Scientist: What is the target, and where is its site?

Colleague: It is a bacterial VOC family protein, or possibly one domain of it. The site is a patch of helices and neighboring loops. Every structure and binding outcome here comes from computational prediction, with no assay behind it.

Scientist: The target sequence is: MQIRSAARMVFIVRNFQFSLEFYRDLLGLQLEAEPGSGWACFDCGGMLLCLCAFNAVMPYEEHTLGSSPDQLLFQVDNIEEVRSELIRRGVDVKPVQQMSSTVRIAEFRDPDGRYLGLEERSSGI

The starting binder, a nanobody, is: DVQLQASGGGSVQAGGSLRLSCVASQNISKFNGVGWYRQVPGSQRERVALILLKAILYAGSVEGRFTISRDNAKNSIYLQMNNLKPEDSAVYYCRASDYNNYWGQGTQVTVSS

Numbering runs sequentially along each chain, without an antibody scheme. How do they meet?

Colleague: The binder's CDR2 loop lies against target Phe18, Glu21, Asp25, Leu26 and Arg89 to Val91. CDR1 touches Phe18, and CDR3 reaches Arg14, Asn15 and Glu21. Framework Tyr37 hydrogen-bonds to target Glu21, while framework Arg47 forms a salt bridge with Asp25. Each variant is compared with the parent sequence, the best design so far.

Scientist: Changes are all in the binder. What does p.Leu57Ile in CDR2 do?

Colleague: It is predicted to strengthen binding and joins the parent sequence. Both side chains rest on target Asp25. Elsewhere, binder Leu52 trades Phe18 for Asp25, and Arg95 gains Gln17. Isoleucine branches nearer the backbone, which may subtly reseat the loop.

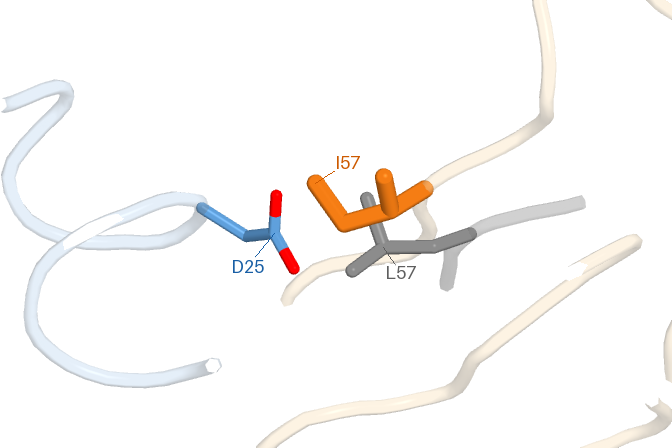
The p.Leu57Ile change beside target Asp25, with the old side chain gray, the new one orange and target residues blue. Throughout, dashed lines are the polar contacts of just the one model drawn; the description keeps to bonds found in a majority of the models.

Scientist: And p.Leu53Glu, also in CDR2?

Colleague: That variant is predicted to bind far worse, with no reliable placement on the target. Leucine sits against target Phe18, Leu26, Gly90 and Val91, a nonpolar patch where burying a charge is probably costly.

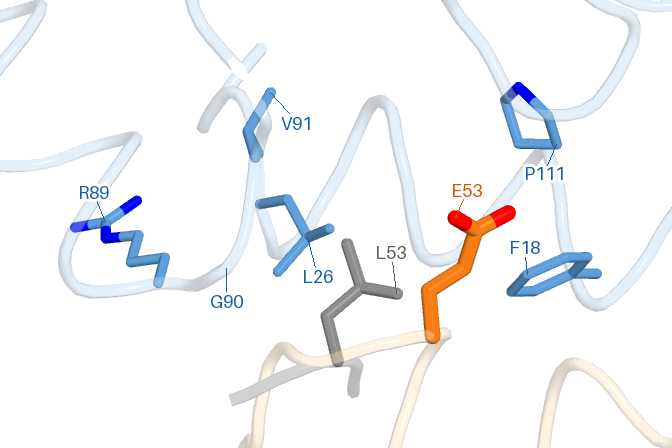
The p.Leu53Glu change near target Phe18, Leu26, Gly90 and Val91.

Scientist: What about p.Gly33Leu + p.Tyr99Ser, in CDR1 and CDR3?

Colleague: The pair is predicted to weaken binding. Gly33 only grazes target Phe18, whereas leucine presses on Phe18 and Glu21. Tyr99 stacks against and hydrogen-bonds to target Arg14, but serine merely brushes Asn15. Either crowding or the lost Arg14 contact could be responsible.

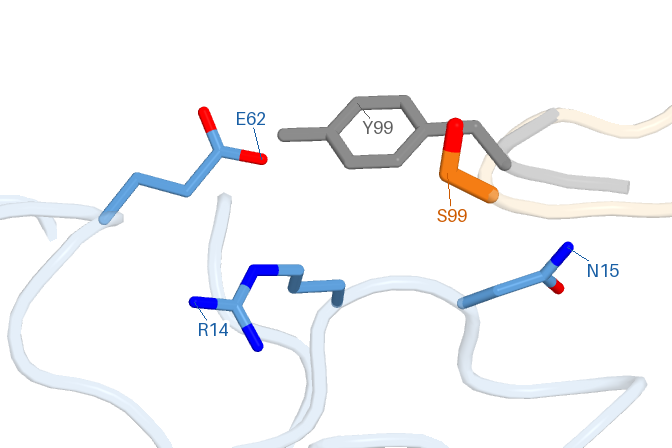
The p.Tyr99Ser change near target Arg14, Asn15 and Glu62.

Scientist: How does p.Asp98Leu in CDR3 fare?

Colleague: It is predicted to be harmless but no improvement, so Asp98 stays. Both residues hydrogen-bond to target Asn15 through their backbone, which likely makes the side chain unimportant.

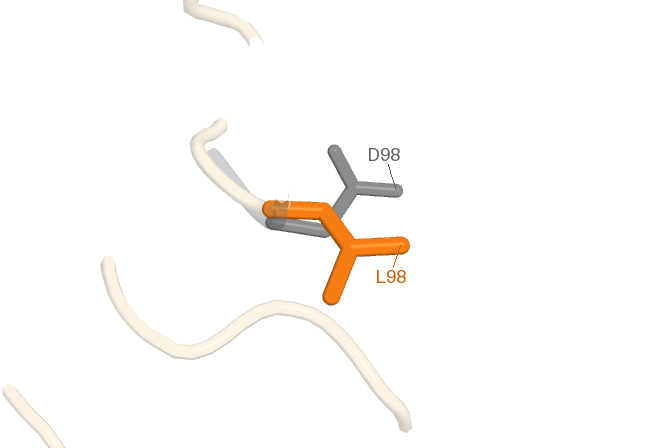
The p.Asp98Leu change, with no target residue close enough to draw.

Scientist: Suppose CDR1 takes p.Gly33Phe?

Colleague: That is predicted to destabilize the complex severely, leaving the binder's position uncertain. Glycine has no side chain, and there may be no room for a ring beside target Phe18.

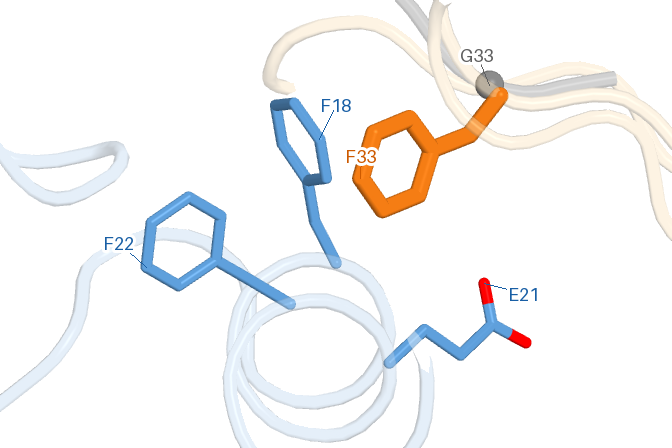
The p.Gly33Phe change near target Phe18, Glu21 and Phe22.

Scientist: And its neighbor, with p.Asn32Ile?

Colleague: Binding is predicted to be much weaker, and no dependable arrangement emerges. Asn32 leans on target Phe18. A nonpolar replacement might seem to suit that ring, so the contacts don't explain the loss.

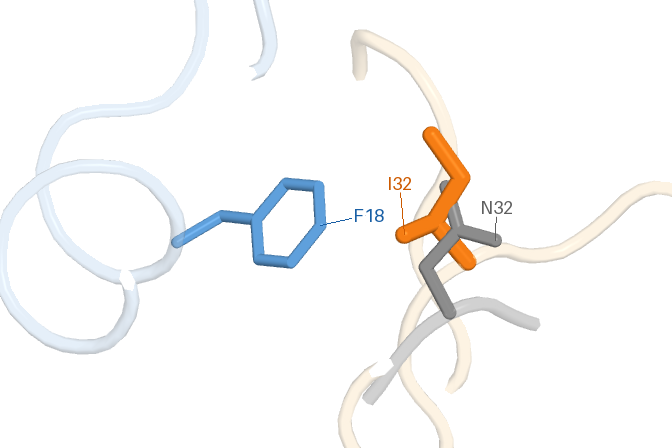
The p.Asn32Ile change beside target Phe18.

Scientist: What does p.Gly33Met give?

Colleague: It is predicted to be very harmful, with the docking unresolved. Methionine is flexible, yet every variant that enlarges residue 33 loses ground, suggesting that space near target Phe18 is tight.

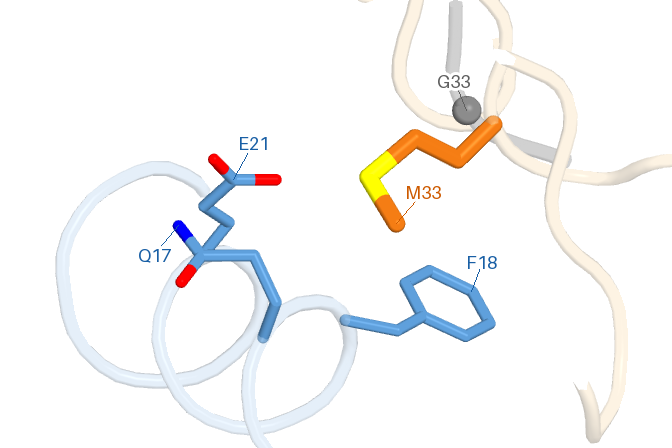
The p.Gly33Met change near target Gln17, Phe18 and Glu21.

Scientist: What happens with p.Lys54Arg in CDR2?

Colleague: This variant is predicted to bind worse. Lys54 makes a backbone-to-backbone hydrogen bond with target Arg89 and lies along Arg89 and Gly90. Arginine keeps that bond and the Gly90 contact, and adds a hydrogen bond to Ile87's backbone, but stops packing against Arg89. The lost packing may outweigh the new bond.

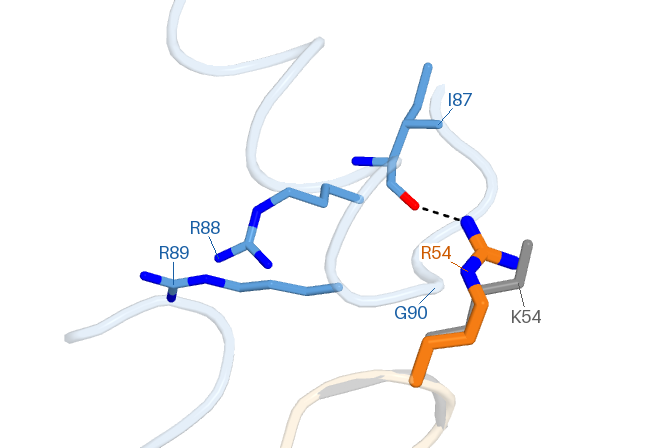
The p.Lys54Arg change beside target Ile87, Arg89 and Gly90.

Scientist: And p.Lys54Arg + p.Asp98Asn?

Colleague: Together they are predicted to weaken binding too. Arg54 makes the same trade, and Asn98 preserves the backbone bond to target Asn15. Since arginine alone has a similar predicted effect, it is the likely cause.

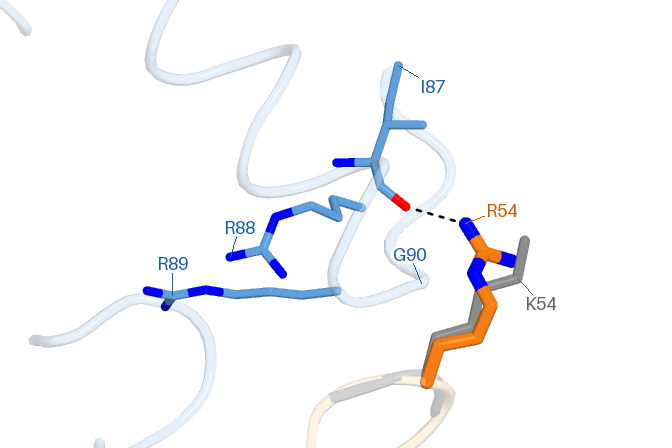
The p.Lys54Arg change of this pair, beside target Ile87, Arg89 and Gly90.

Scientist: What about p.Leu50Gly + p.Leu52Phe in CDR2?

Colleague: They are predicted to destabilize the complex greatly, and the binder has no clear position. Leu50 covers target Glu21, while Leu52 fits against Glu21, Asp25 and Leu26. Glycine could leave a gap and phenylalanine could crowd the helix, but this variant cannot separate those effects.

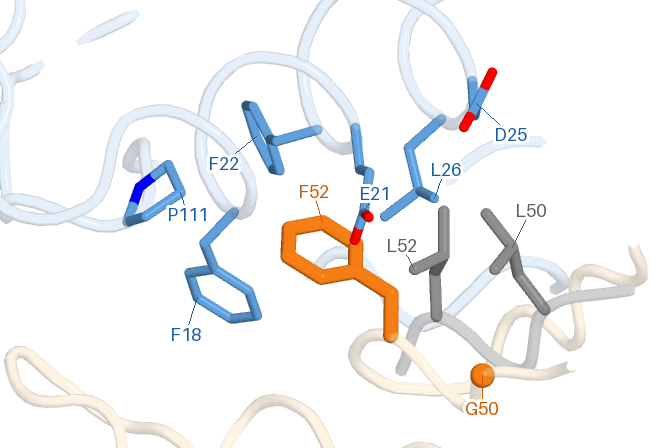
The p.Leu50Gly + p.Leu52Phe changes near target Glu21, Asp25 and Leu26.

Scientist: How about p.Asn101Tyr in CDR3?

Colleague: It is predicted to bind far worse, without a trustworthy pose. Asn101 hydrogen-bonds to target Asn15, and a long aromatic side chain probably cannot reproduce the small amide's geometry.

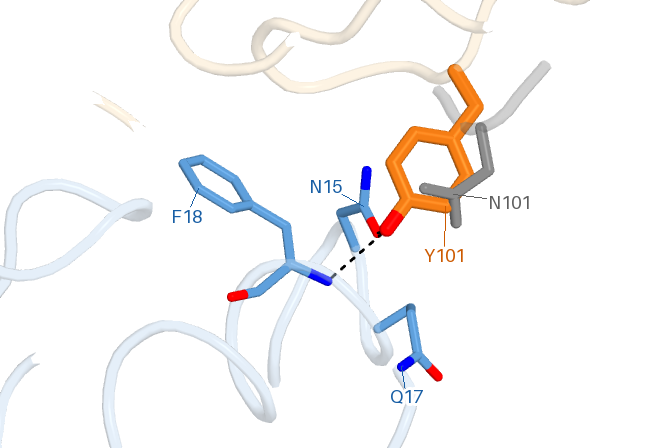
The p.Asn101Tyr change near target Asn15, Gln17 and Phe18.

Scientist: And p.Leu52Phe alone?

Colleague: By itself it is predicted to weaken binding sharply, again with uncertain placement. The ring is thus enough to do the damage even with Leu50 present, perhaps because it fits poorly among target Glu21, Asp25 and Leu26.

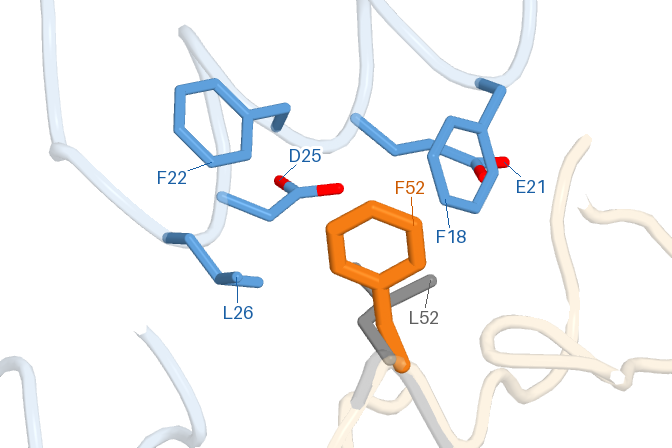
The p.Leu52Phe change near target Glu21, Asp25 and Leu26.

Scientist: What does p.Arg95Glu do in CDR3?

Colleague: It is predicted to be highly harmful, yielding no convincing complex. Arg95 touches target Gln17 and forms a salt bridge with Glu21. Reversing its charge presumably turns attraction into repulsion.

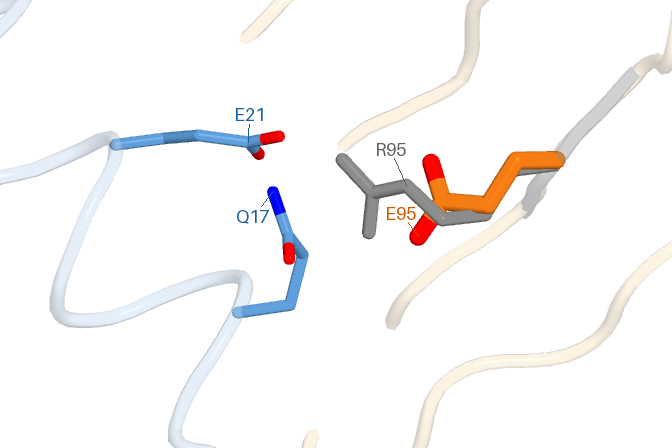
The p.Arg95Glu change, laid onto the parent sequence's pose, near target Gln17 and Glu21.

Scientist: And p.Lys54Glu?

Colleague: That variant is predicted to bind much worse, and its orientation is unclear. Nearby target Arg89 might seem to invite an acid. However, backbone carbonyls at a helix end tend to favor positive charge, and glutamate may also lose lysine's packing.

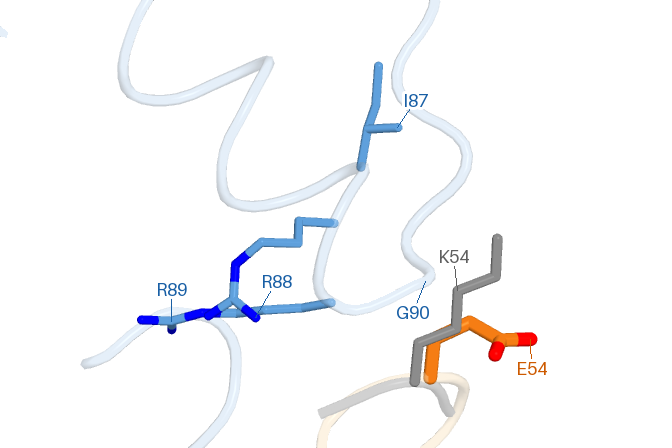
The p.Lys54Glu change near target Arg88, Arg89 and Gly90.

Scientist: What about p.Asn32His + p.Leu52His?

Colleague: The combination is predicted to destabilize the complex badly, with no settled binding mode. Polar rings replace both the contact with target Phe18 and the leucine against the helix. Other changes at each position are predicted to be harmful alone, so either could contribute.

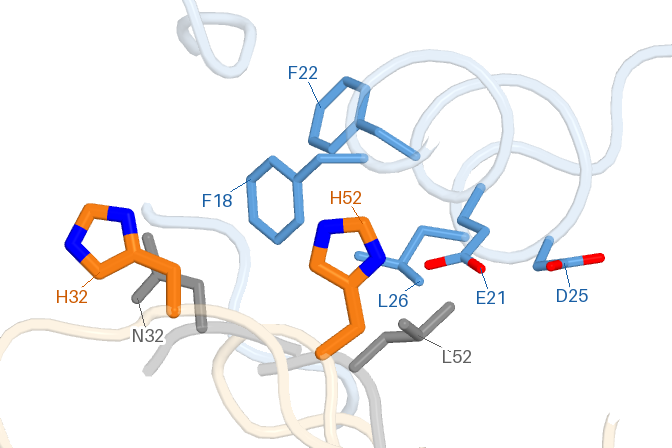
The p.Asn32His + p.Leu52His changes near target Phe18, Glu21, Asp25 and Leu26.

Scientist: How does p.Leu53Tyr fare?

Colleague: It is predicted to bind far better and enters the parent sequence. Tyrosine keeps leucine's contacts with target Phe18, Leu26 and Gly90, gives up Val91 and reaches Phe22. Binder Leu52 and Ser97 also settle against Phe18. The ring probably fills this aromatic, nonpolar patch more fully.

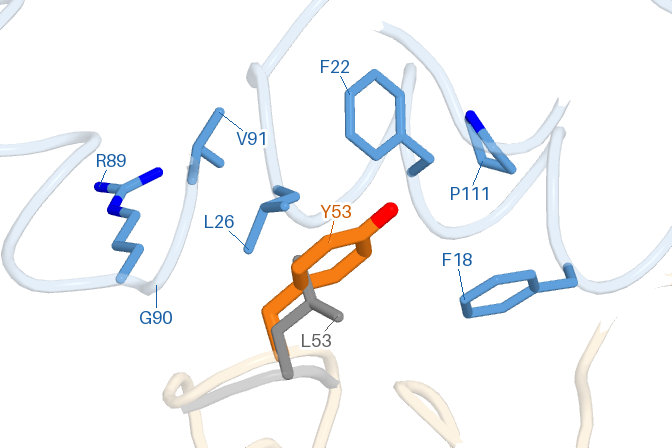
The p.Leu53Tyr change among target Phe18, Phe22, Leu26 and Gly90.

Scientist: And p.Tyr53Lys from there?

Colleague: It is predicted to weaken binding drastically, and the pose becomes unreliable. Lysine removes the ring from target Phe18 and Phe22 and introduces a charge. Like the glutamate variant, it suggests this patch needs an uncharged occupant.

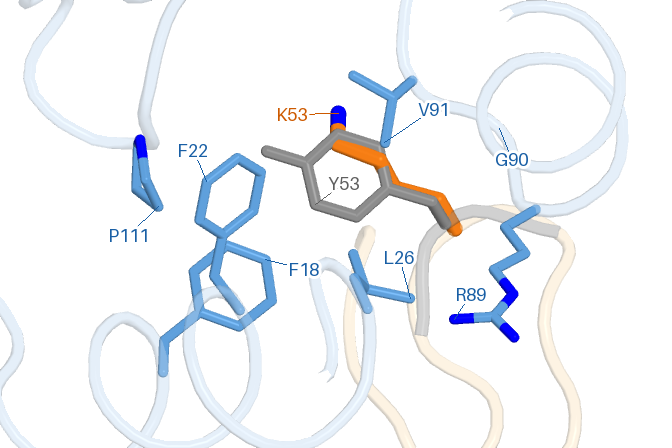
The p.Tyr53Lys change near target Phe18, Phe22, Leu26 and Gly90.

Scientist: What does p.Leu52Gln do?

Colleague: It is predicted to be very harmful. Glutamine keeps contact with target Phe18, Glu21 and Leu26, swaps Asp25 for Phe22, and hydrogen-bonds to the backbone of both phenylalanines. Binder Ala55 gains Leu26, while Ser97 leaves Phe18. The new bonds may not repay the cost of burying a polar amide, and leucine's shape seems hard to replace.

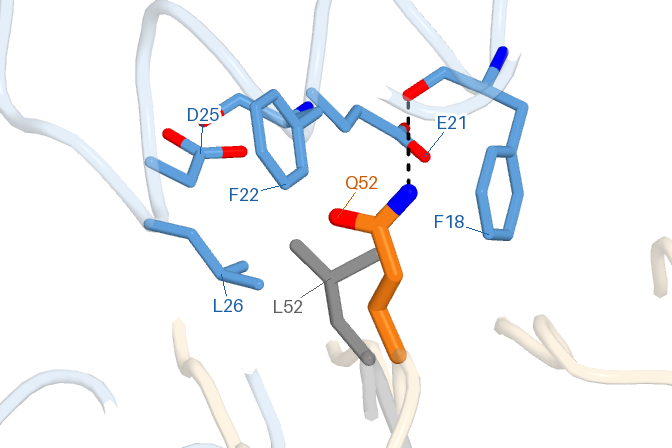
The p.Leu52Gln change beside target Phe18, Glu21, Phe22 and Leu26.

Scientist: And p.Ala55Lys + p.Asn100Tyr, in CDR2 and CDR3?

Colleague: The pair is predicted to stabilize the complex, and both are kept. Ala55 touches target Arg89 and shares a backbone hydrogen bond with it. Lysine instead hydrogen-bonds to Asp25's backbone and lies on Leu26, despite Arg89's nearby positive charge. Tyr100 retains asparagine's backbone bond to target Asn15 and adds packing and a hydrogen bond with Glu62. Binder Arg47 also gains a salt bridge to Glu21. Neither change can be credited alone.

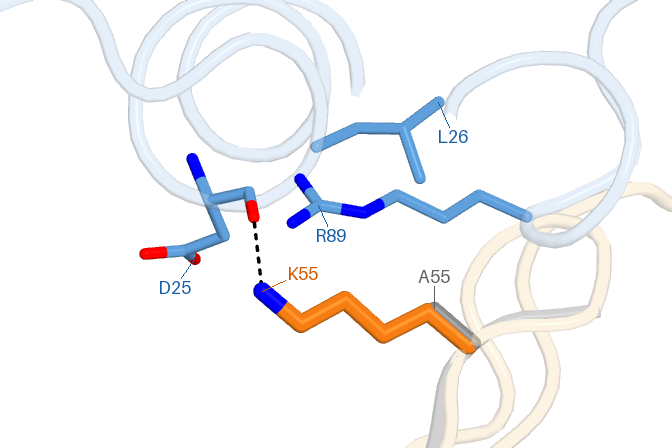
The p.Ala55Lys change near target Asp25, Leu26 and Arg89.

Scientist: Which design is best overall?

Colleague: The one carrying p.Leu53Tyr + p.Ala55Lys + p.Leu57Ile + p.Asn100Tyr. It is predicted to bind far better than the start, with a confidently modelled interface.

Its sequence is: DVQLQASGGGSVQAGGSLRLSCVASQNISKFNGVGWYRQVPGSQRERVALILYKKIIYAGSVEGRFTISRDNAKNSIYLQMNNLKPEDSAVYYCRASDYYNYWGQGTQVTVSS

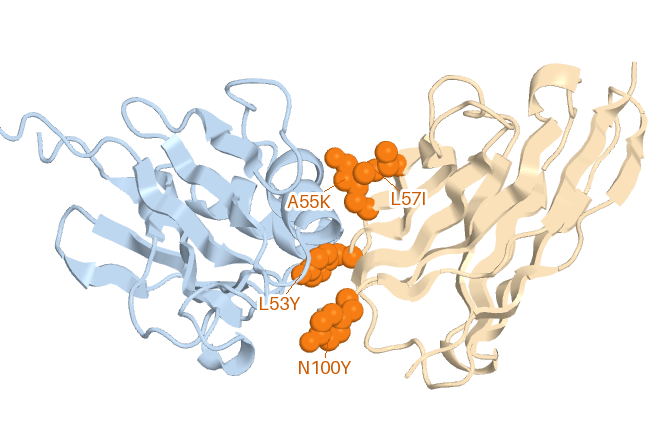
The whole final complex, with the target pale blue, the binder pale orange and side chains that differ from the start as orange spheres.

Scientist: So what does this target want from a binder?

Colleague: The predictions favor a nonpolar CDR2 core, with binder Tyr53 against target Phe18, Phe22 and Leu26, leucine at 52 and isoleucine at 57. Around it, they favor Arg95 opposite target Glu21, Lys54 along Arg89 and Gly90, Asn32 on Phe18, and Asn101 bonding to Asn15. Lys55 and Tyr100 are supported as a pair, while position 98 appears tolerant.

They disfavor bulk at binder position 33, rings or polar groups at 52, a ring at 101, charge at 53, and acids at 54 or 95. An added hydrogen bond is not enough to justify disturbing a well-fitting side chain.